Substitutions in a nanobody against a Hexamita inflata EF hand domain-containing protein

The target was an EF hand domain-containing protein from Hexamita inflata: MKATFTAETLKKYALIYKAIDKTNRGYIDTDQLMEALASLNVKIDRTTVHGIVQLVDEDMNNRMDMGEFVHFLHICQNADPKDVKTVLFYAADYDYTQTVNKSKLQKILVKLGIKMSEEELQGVIESTADNEDGSLSYEMFIALMDELMQK

The starting nanobody, numbered sequentially along its chain, was: QVQLQESGGGLVQPGGSLRLSCAASGFTFSRKGMSWVRQAPGEGREWVSAILASGKTAYYADSVKGRFTIARDNVKNTLYLLMDSLKSDDTAVYYCARGIPIRGRPSNLKIWGQGTQVTVSS

The predicted pose of the binder on its target:
Amino acid sequence: MKATFTAETLKKYALIYKAIDKTNRGYIDTDQLMEALASLNVKIDRTTVHGIVQLVDEDMNNRMDMGEFVHFLHICQNADPKDVKTVLFYAADYDYTQTVNKSKLQKILVKLGIKMSEEELQGVIESTADNEDGSLSYEMFIALMDELMQK
Amino acid sequence: QVQLQESGGGLVQPGGSLRLSCAASGFTFSRKGMSWVRQAPGEGREWVSAILASGKTAYYADSVKGRFTIARDNVKNTLYLLMDSLKSDDTAVYYCARGIPIRGRPSNLKIWGQGTQVTVSS
Repeated sequence: MKATFTAETLKKYALIYKAIDKTNRGYIDTDQLMEALASLNVKIDRTTVHGIVQLVDEDMNNRMDMGEFVHFLHICQNADPKDVKTVLFYAADYDYTQTVNKSKLQKILVKLGIKMSEEELQGVIESTADNEDGSLSYEMFIALMDELMQK
Repeated sequence: QVQLQESGGGLVQPGGSLRLSCAASGFTFSRKGMSWVRQAPGEGREWVSAILASGKTAYYADSVKGRFTIARDNVKNTLYLLMDSLKSDDTAVYYCARGIPIRGRPSNLKIWGQGTQVTVSS
């Protein structure tokens, strides 16, 4: 299911987050996230949720702030959770431009455990970026993931 | 339309030298990494060398290190391969390709020229 990410949707998600973070700690855990997903009628198993949380969790602490929660839900709206490469695209696109620049690519590659020198990363950008600003479209990002994830 | 056209191949004796050229058009050459790939008779394509868009960083297959030099002229939109100390094993069709092999694999290189033949024999 694909939905337009609107200001109304953002407001809805922010209100749900505040209702779940009852003690106003500034973060929620996985159990609270599962509760939020249930209230949004998002059908996704816990193992898949944990995997996506690892992609949006900048501090690697399994605690989710409001921005990460909104990012998580955006991924769920735009990708089948079992479509790993599409999930990775939207996870890399933390500022919602629908493109992946060099910095975003580097961050997602680190989360995947794919080591690249700065020179190798620059070569990847020079081979795959299809936008004038040096960013990858969705299609070029998927093609790159296909290449990187083959044996 | 993207076009790559190689030239400068020929017959040369072992120990000799050749300079290959690749004229590029239809894309912003100065923003793309470039490669040379070769294919000997009856063999698969072998990546030879690559160079980043700036021209400052170059990569070489072990089989050609110290003998081949890749260069580019971003004003003339031309890629070069200077081949020195040529051996019979260097006999192949040499292709110019757009892009840098990811993880050393040329499979990500989709845009190629038609090739220029290099033959090293006495």

Binding was never measured, and every structure and outcome here is a computed prediction.

The first design combined A53S in CDR2 with R103F in CDR3 and was predicted to destabilize the complex severely. In the starting baseline, A53 lay against target E126 and hydrogen-bonded to it through the backbone, while R103 formed a salt bridge with target E120 and a hydrogen bond to the target's K115 backbone. A phenylalanine side chain can make neither of arginine's interactions, but the variant could not be placed reliably, and either substitution may have been responsible.

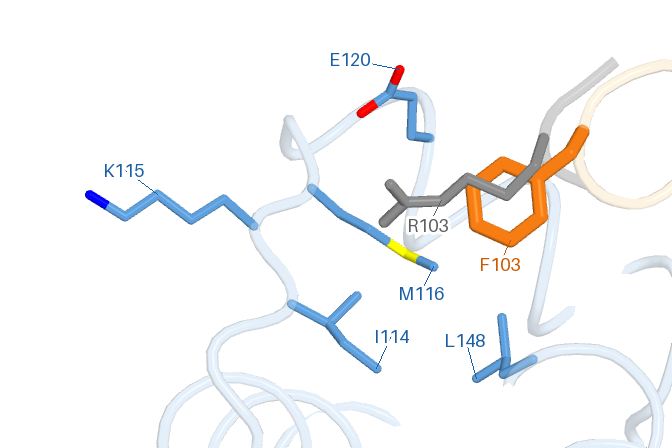
R103F near target K115, E120 and L148, with the old side chain gray, the new one orange and target residues blue. Dashes in these pictures mark polar contacts in a single prediction; a bond that most other predictions lack is treated as absent in the text.

G33A, in CDR1, increased predicted affinity and became the baseline. Glycine had only grazed target E126; alanine grazed S127 as well, while binder R105 lost its salt bridge to target E147. These contacts hardly explain the gain, though the added methyl may have filled a little space or steadied the loop.

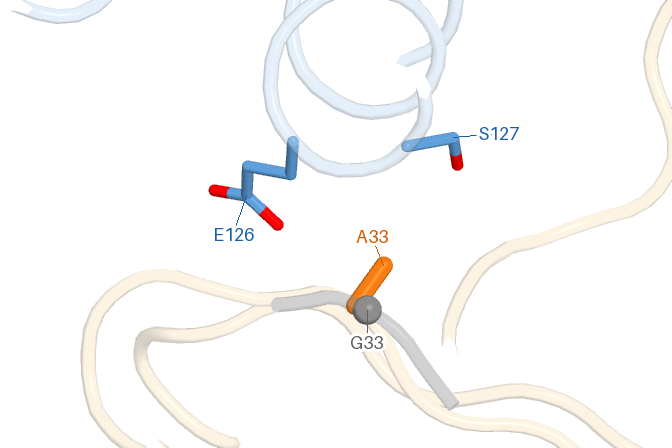
G33A beside target E126 and S127.

Pairing T28K in CDR1 with R103Y was predicted to be deleterious. T28 had made no lasting contact, whereas lysine formed a salt bridge with target E132. R103, by now only brushing target I114, E120 and L148, gave way to a tyrosine resting on L148. Both new interactions looked reasonable, so the contacts left the loss unexplained.

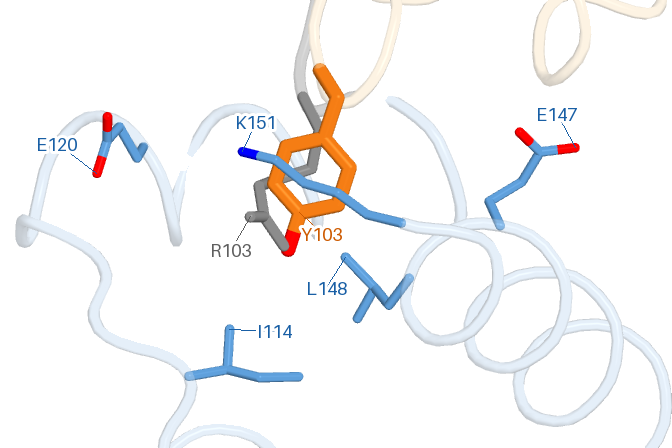
R103Y with target I114, E120 and L148.

With L52S in CDR2 and I102W in CDR3, predicted affinity decreased sharply. L52 had leaned on target E126, and I102 on the target's helical leucines L144 and L148. No dependable binding mode emerged for the variant. Serine removed nonpolar surface and tryptophan may have been too bulky for the leucine patch, but their effects could not be separated.

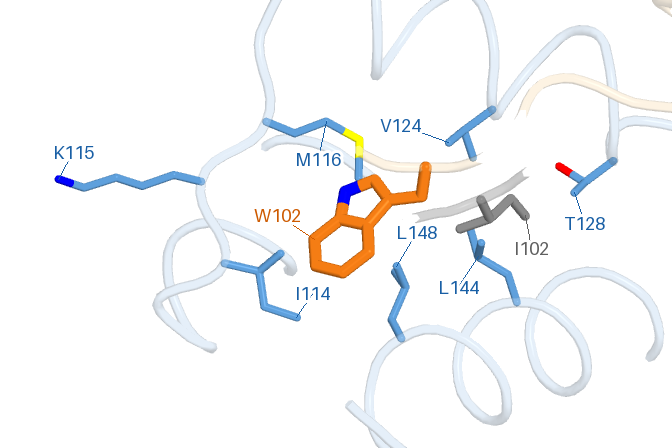
I102W among target M116, V124, L144 and L148.

R31K in CDR1, together with I102S, was predicted to be strongly deleterious. In the baseline, R31 hydrogen-bonded to the backbone of target E132 and I102 covered target L144 and L148; afterward, the nanobody's position was uncertain. Lysine retains the charge, whereas serine gives up most of a hydrophobic side chain, making I102S the likelier, though unproven, cause.

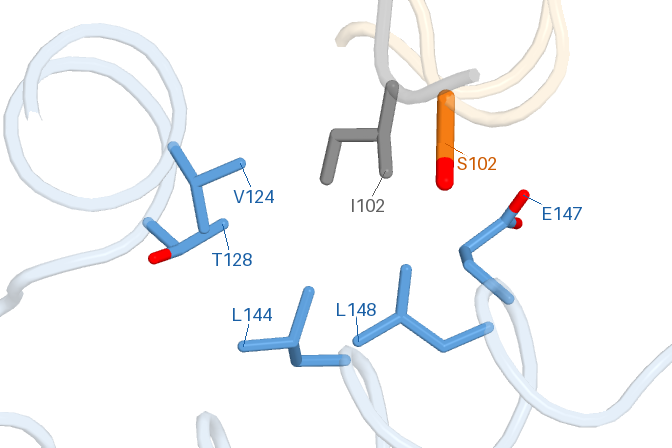
I102S laid onto the baseline pose, near target V124, L144 and L148.

A33Y and the CDR3 substitution G99H were together predicted to destabilize the complex greatly. A33 had lightly touched target E126 and S127, and G99 had just reached that same serine. The variant had no convincing placement. Small residues this close to the target helix may leave no room for rings, at one position or both.

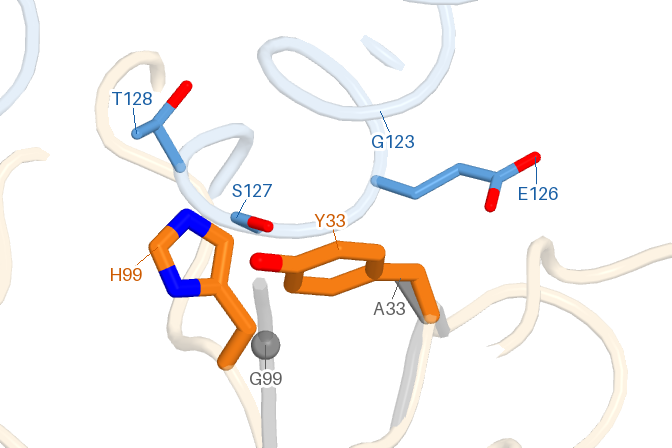
A33Y and G99H laid onto the baseline pose, facing target E126 and S127.

I102V on its own decreased predicted affinity. Isoleucine had contacted target L144 and L148; valine kept L148 but exchanged L144 for E147. Binder R103 and R105 gained hydrogen bonds to the target's L148 backbone and Q150, respectively, while R105 and S107 lost theirs to target E147. Removing a single carbon thus altered contacts along CDR3, suggesting that isoleucine's reach helped seat the loop.

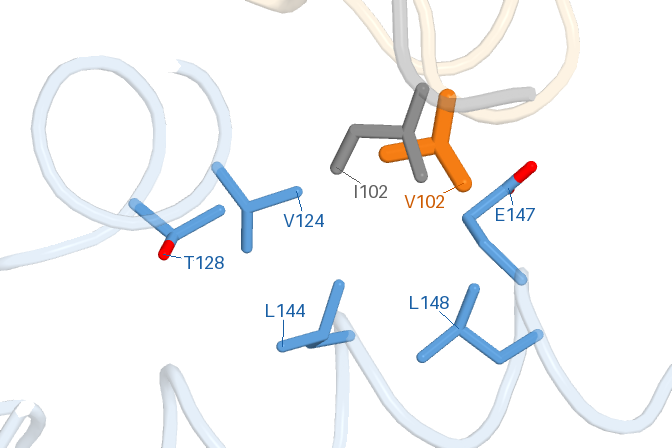
I102V against target L144, E147 and L148.

A design carrying T57V in CDR2 and I102Q showed a large decrease in predicted affinity. T57 had only skimmed target E119, whereas I102 had rested on target L144 and L148. The new contacts could not be assigned with confidence. A polar amide would plausibly suit those leucines poorly, although T57V may have contributed.

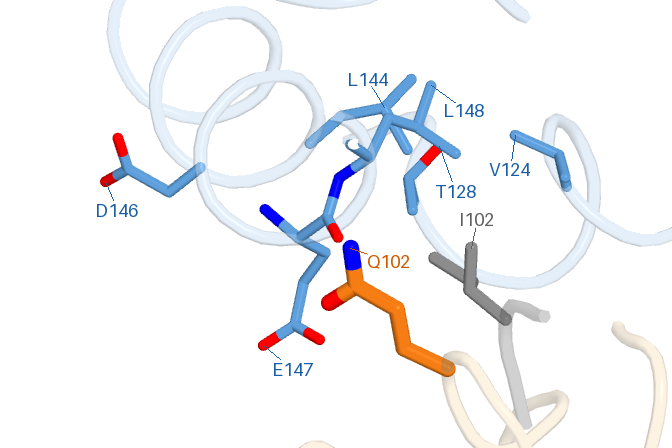
I102Q laid onto the baseline pose, with target V124, L144 and L148.

The adjacent CDR2 substitutions A58T and Y59F were predicted to be beneficial, and both entered the baseline. Position 58 made no persistent target contact before or after. Y59 had brushed target E119 and E120, while phenylalanine settled against E119. Losing the hydroxyl may have let the ring lie along the glutamate's aliphatic stem, but an indirect effect of T58 was also possible.

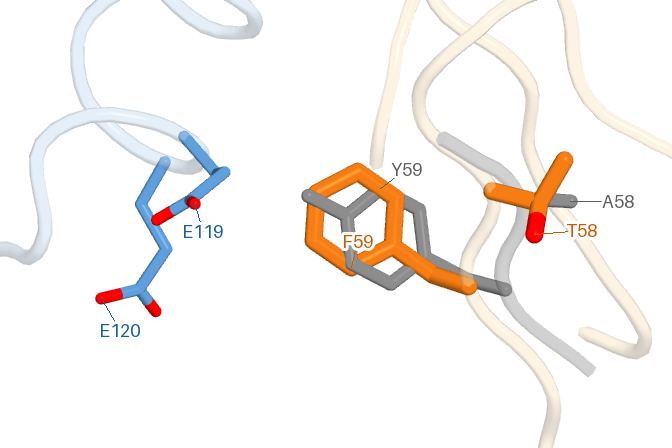
A58T and Y59F near target E119 and E120.

R103G and N108F, both in CDR3, were predicted to stabilize the complex and were carried forward. Glycine gave up R103's packing and backbone hydrogen bond with target L148. Where N108 had lain against target E147 alone, phenylalanine spread across T128, M140, A143, L144 and E147, a largely nonpolar helical surface well suited to an aromatic ring. Binder I102 also reached target V124, and R105 closed onto target E147, regaining its salt bridge. Burial of the ring is an attractive explanation, though glycine may have helped the loop adjust.

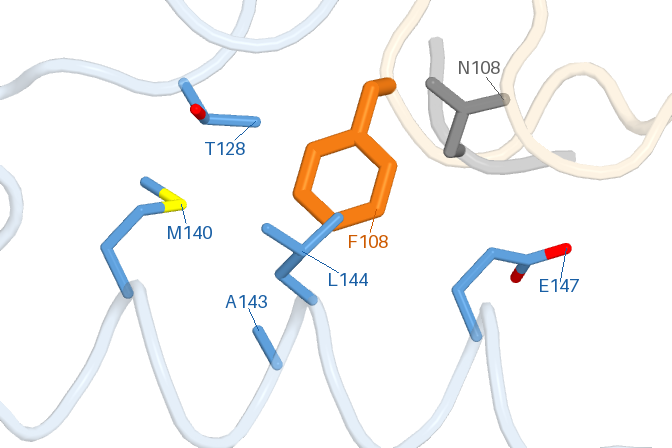
N108F among target T128, M140, A143, L144 and E147.

For F59K with R105N, the predicted effect was highly deleterious. The nanobody adopted a different pose: whereas F59 had rested on target E119, lysine contacted target M140 and hydrogen-bonded to the A129 backbone. Asparagine held no stable contact, forfeiting R105's salt bridge and backbone hydrogen bond with target E147 and its packing against E147 and Q150. Losing that anchor may have released the original pose, or the new lysine may have favored another.

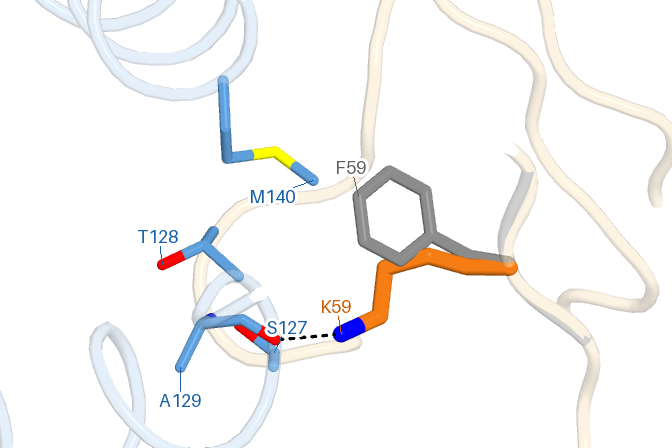
F59K near target A129 and M140, with the old binder laid onto the new pose.

Combining S107V with F108Y decreased predicted affinity steeply. Valine still touched target E147 but could not supply serine's hydrogen bond. Tyrosine kept target T128 and E147 and hydrogen-bonded to the L144 backbone, but lost phenylalanine's packing with M140, A143 and L144. Binder I102 also parted from target E147, and R105 from target Q150. The pair seemed to remove a hydroxyl from a polar setting and add one to a nonpolar setting.

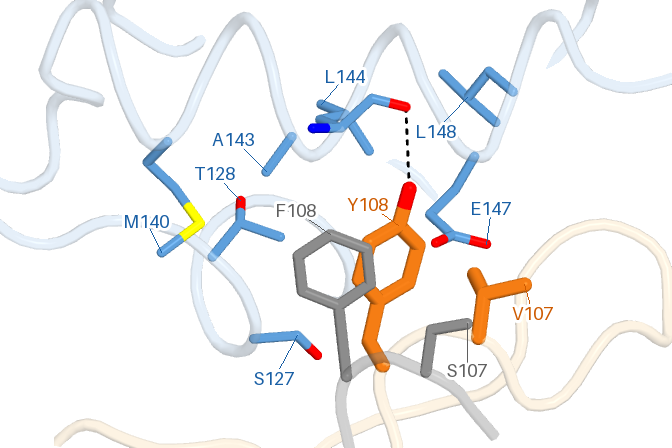
S107V and F108Y with target T128, M140, L144 and E147.

F59Y with S107P was predicted to destabilize the complex. Tyrosine only grazed target E119, where phenylalanine had sat closely, and binder T57 lost its packing there too. Proline abolished S107's hydrogen bond to target E147, and binder R105 came away from target Q150. Besides lacking a donor, proline restricts the backbone, which may have disturbed CDR3.

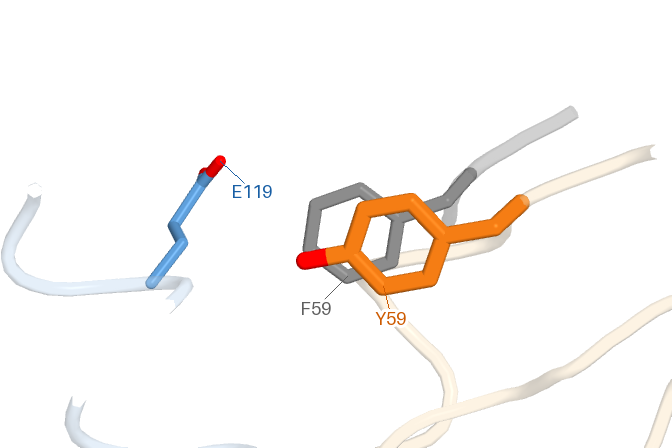
F59Y beside target E119.

F59Y alone was predicted to be neutral, and the baseline kept F59. The ring again loosened from target E119, apparently at little cost. This pointed to S107P as the liability in the preceding design, and cautioned against crediting phenylalanine for the earlier gain made alongside A58T.

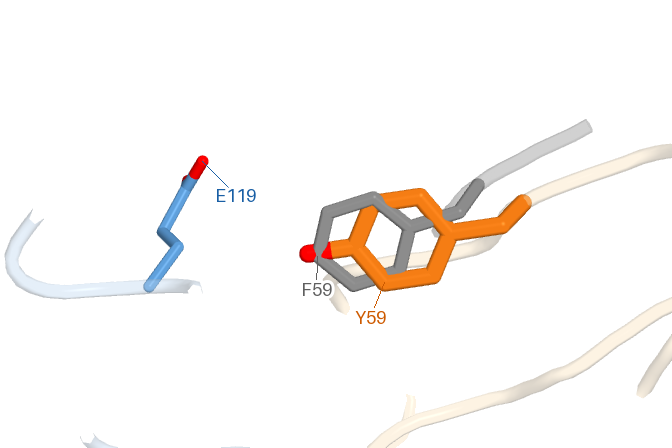
The single substitution F59Y and target E119.

Substituting K32H in CDR1 and G99N was predicted to destabilize the complex markedly. K32 had hydrogen-bonded to the backbone of A129 in a target loop; the shorter histidine merely brushed target E126. Asparagine pressed more closely on target S127 than glycine had. Meanwhile, binder R31 lost its bond to the target's E132 backbone, and F108 lifted off target M140 and L144. Either the missing lysine or added bulk at 99 could have shifted the interface.

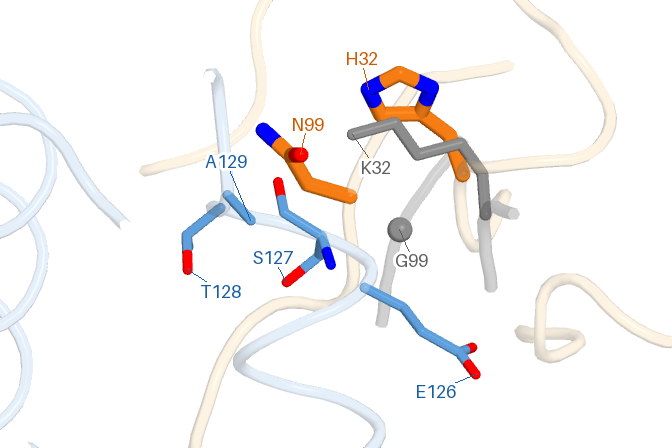
K32H and G99N near target E126, S127 and A129.

When F108Y was made alone, predicted affinity decreased substantially. Of the target surface that phenylalanine had covered, tyrosine retained only E147, leaving T128, M140, A143 and L144. Binder R105 lost packing with target E147 and Q150, although L52 gained contact with target E126. The added hydroxyl was enough for a large loss without S107V, probably because this nonpolar site could not readily fit or bury it.

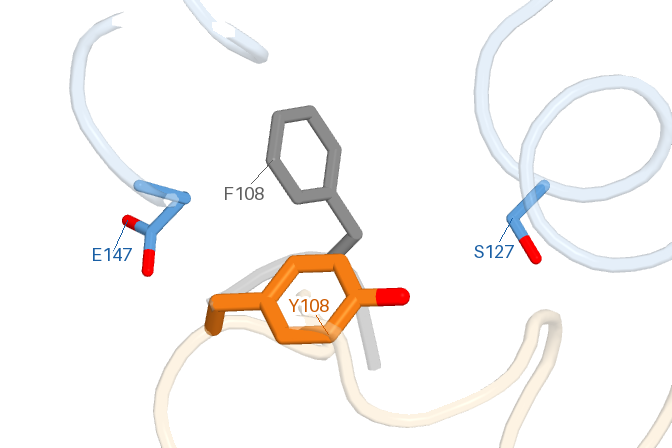
F108Y near target S127 and E147, with the old binder laid onto the new pose.

R31W and T57I together were predicted to be deleterious. Tryptophan replaced arginine's hydrogen bond to the target's E132 backbone with packing along D130, N131 and E132, while isoleucine, like threonine, lay on target E119. Binder K32 gained hydrogen bonds to the backbone of target E126 and S127, but I102 lost target L144, and R105 lost its packing and salt bridge with target E147. The added CDR1 contacts may have come at the expense of more valuable ones in CDR3.

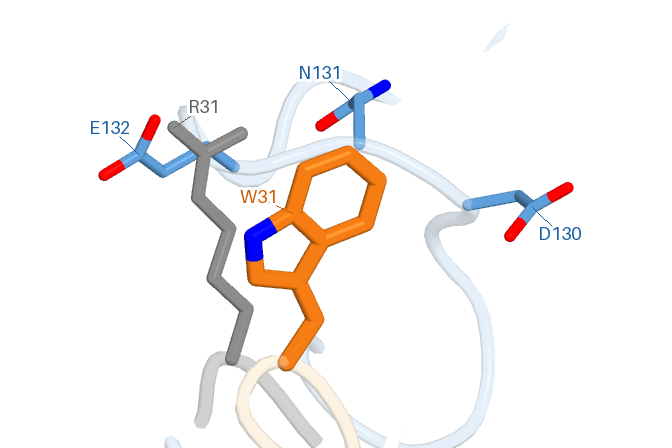
R31W alongside target D130, N131 and E132.

K32R with S107P decreased predicted affinity. Arginine preserved lysine's hydrogen bond to the backbone of target A129, whereas proline again removed serine's bond to target E147. Binder I102 and R105 also lost their packing on that glutamate, though A33 moved against target E126. Proline was the more plausible cause, but K32R was not tested separately.

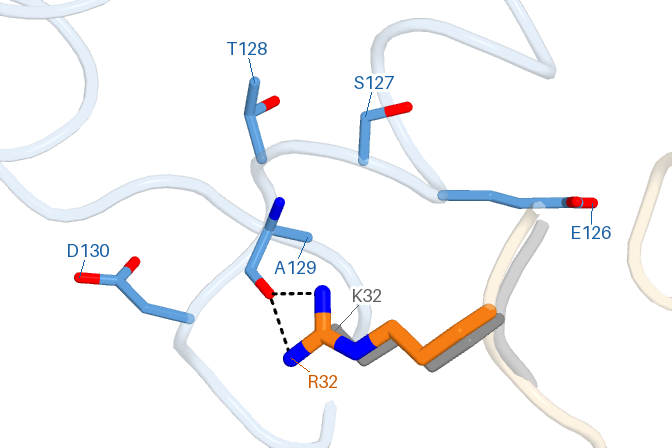
K32R near target E126, S127 and A129.

The best design overall carried G33A, A58T, Y59F, R103G and N108F. Its predicted affinity was far above that of the start, and its interface was modelled with moderate confidence. Its sequence was: QVQLQESGGGLVQPGGSLRLSCAASGFTFSRKAMSWVRQAPGEGREWVSAILASGKTTFYADSVKGRFTIARDNVKNTLYLLMDSLKSDDTAVYYCARGIPIGGRPSFLKIWGQGTQVTVSS

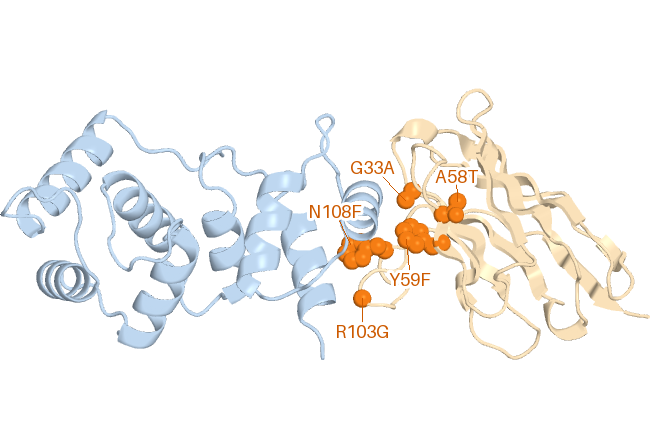
The whole final complex, with the target pale blue, the binder pale orange and side chains that differ from the start as orange spheres.

Taken together, the predictions favored a CDR3 that covered the target's nonpolar helical surface with closely fitted hydrophobic side chains: phenylalanine at 108 over target T128, M140, A143 and L144, and isoleucine at 102 against target V124, L144 and L148. These preferences were the best supported, since F108Y and I102V were each deleterious alone. Larger or polar residues at 102 also fared badly, though always alongside another substitution.

Around that core, the predictions favored hydrogen-bond donors, on evidence from paired substitutions: binder R105 and S107 for target E147, and binder R31 and K32 for the target loop backbone at E132 and A129. Binder A53 and I100 added backbone hydrogen bonds to target E126 and S127, and L52 lay on target Q122 and G123. Small binder residues were preferred beside that helix, alanine at 33 and glycine at 99. Position 59 accepted phenylalanine or tyrosine near target E119, and the best design did without arginine at 103. The changes to avoid were a hydroxyl on the ring at 108, a shorter side chain at 102, and probably proline at 107 or added bulk facing target S127.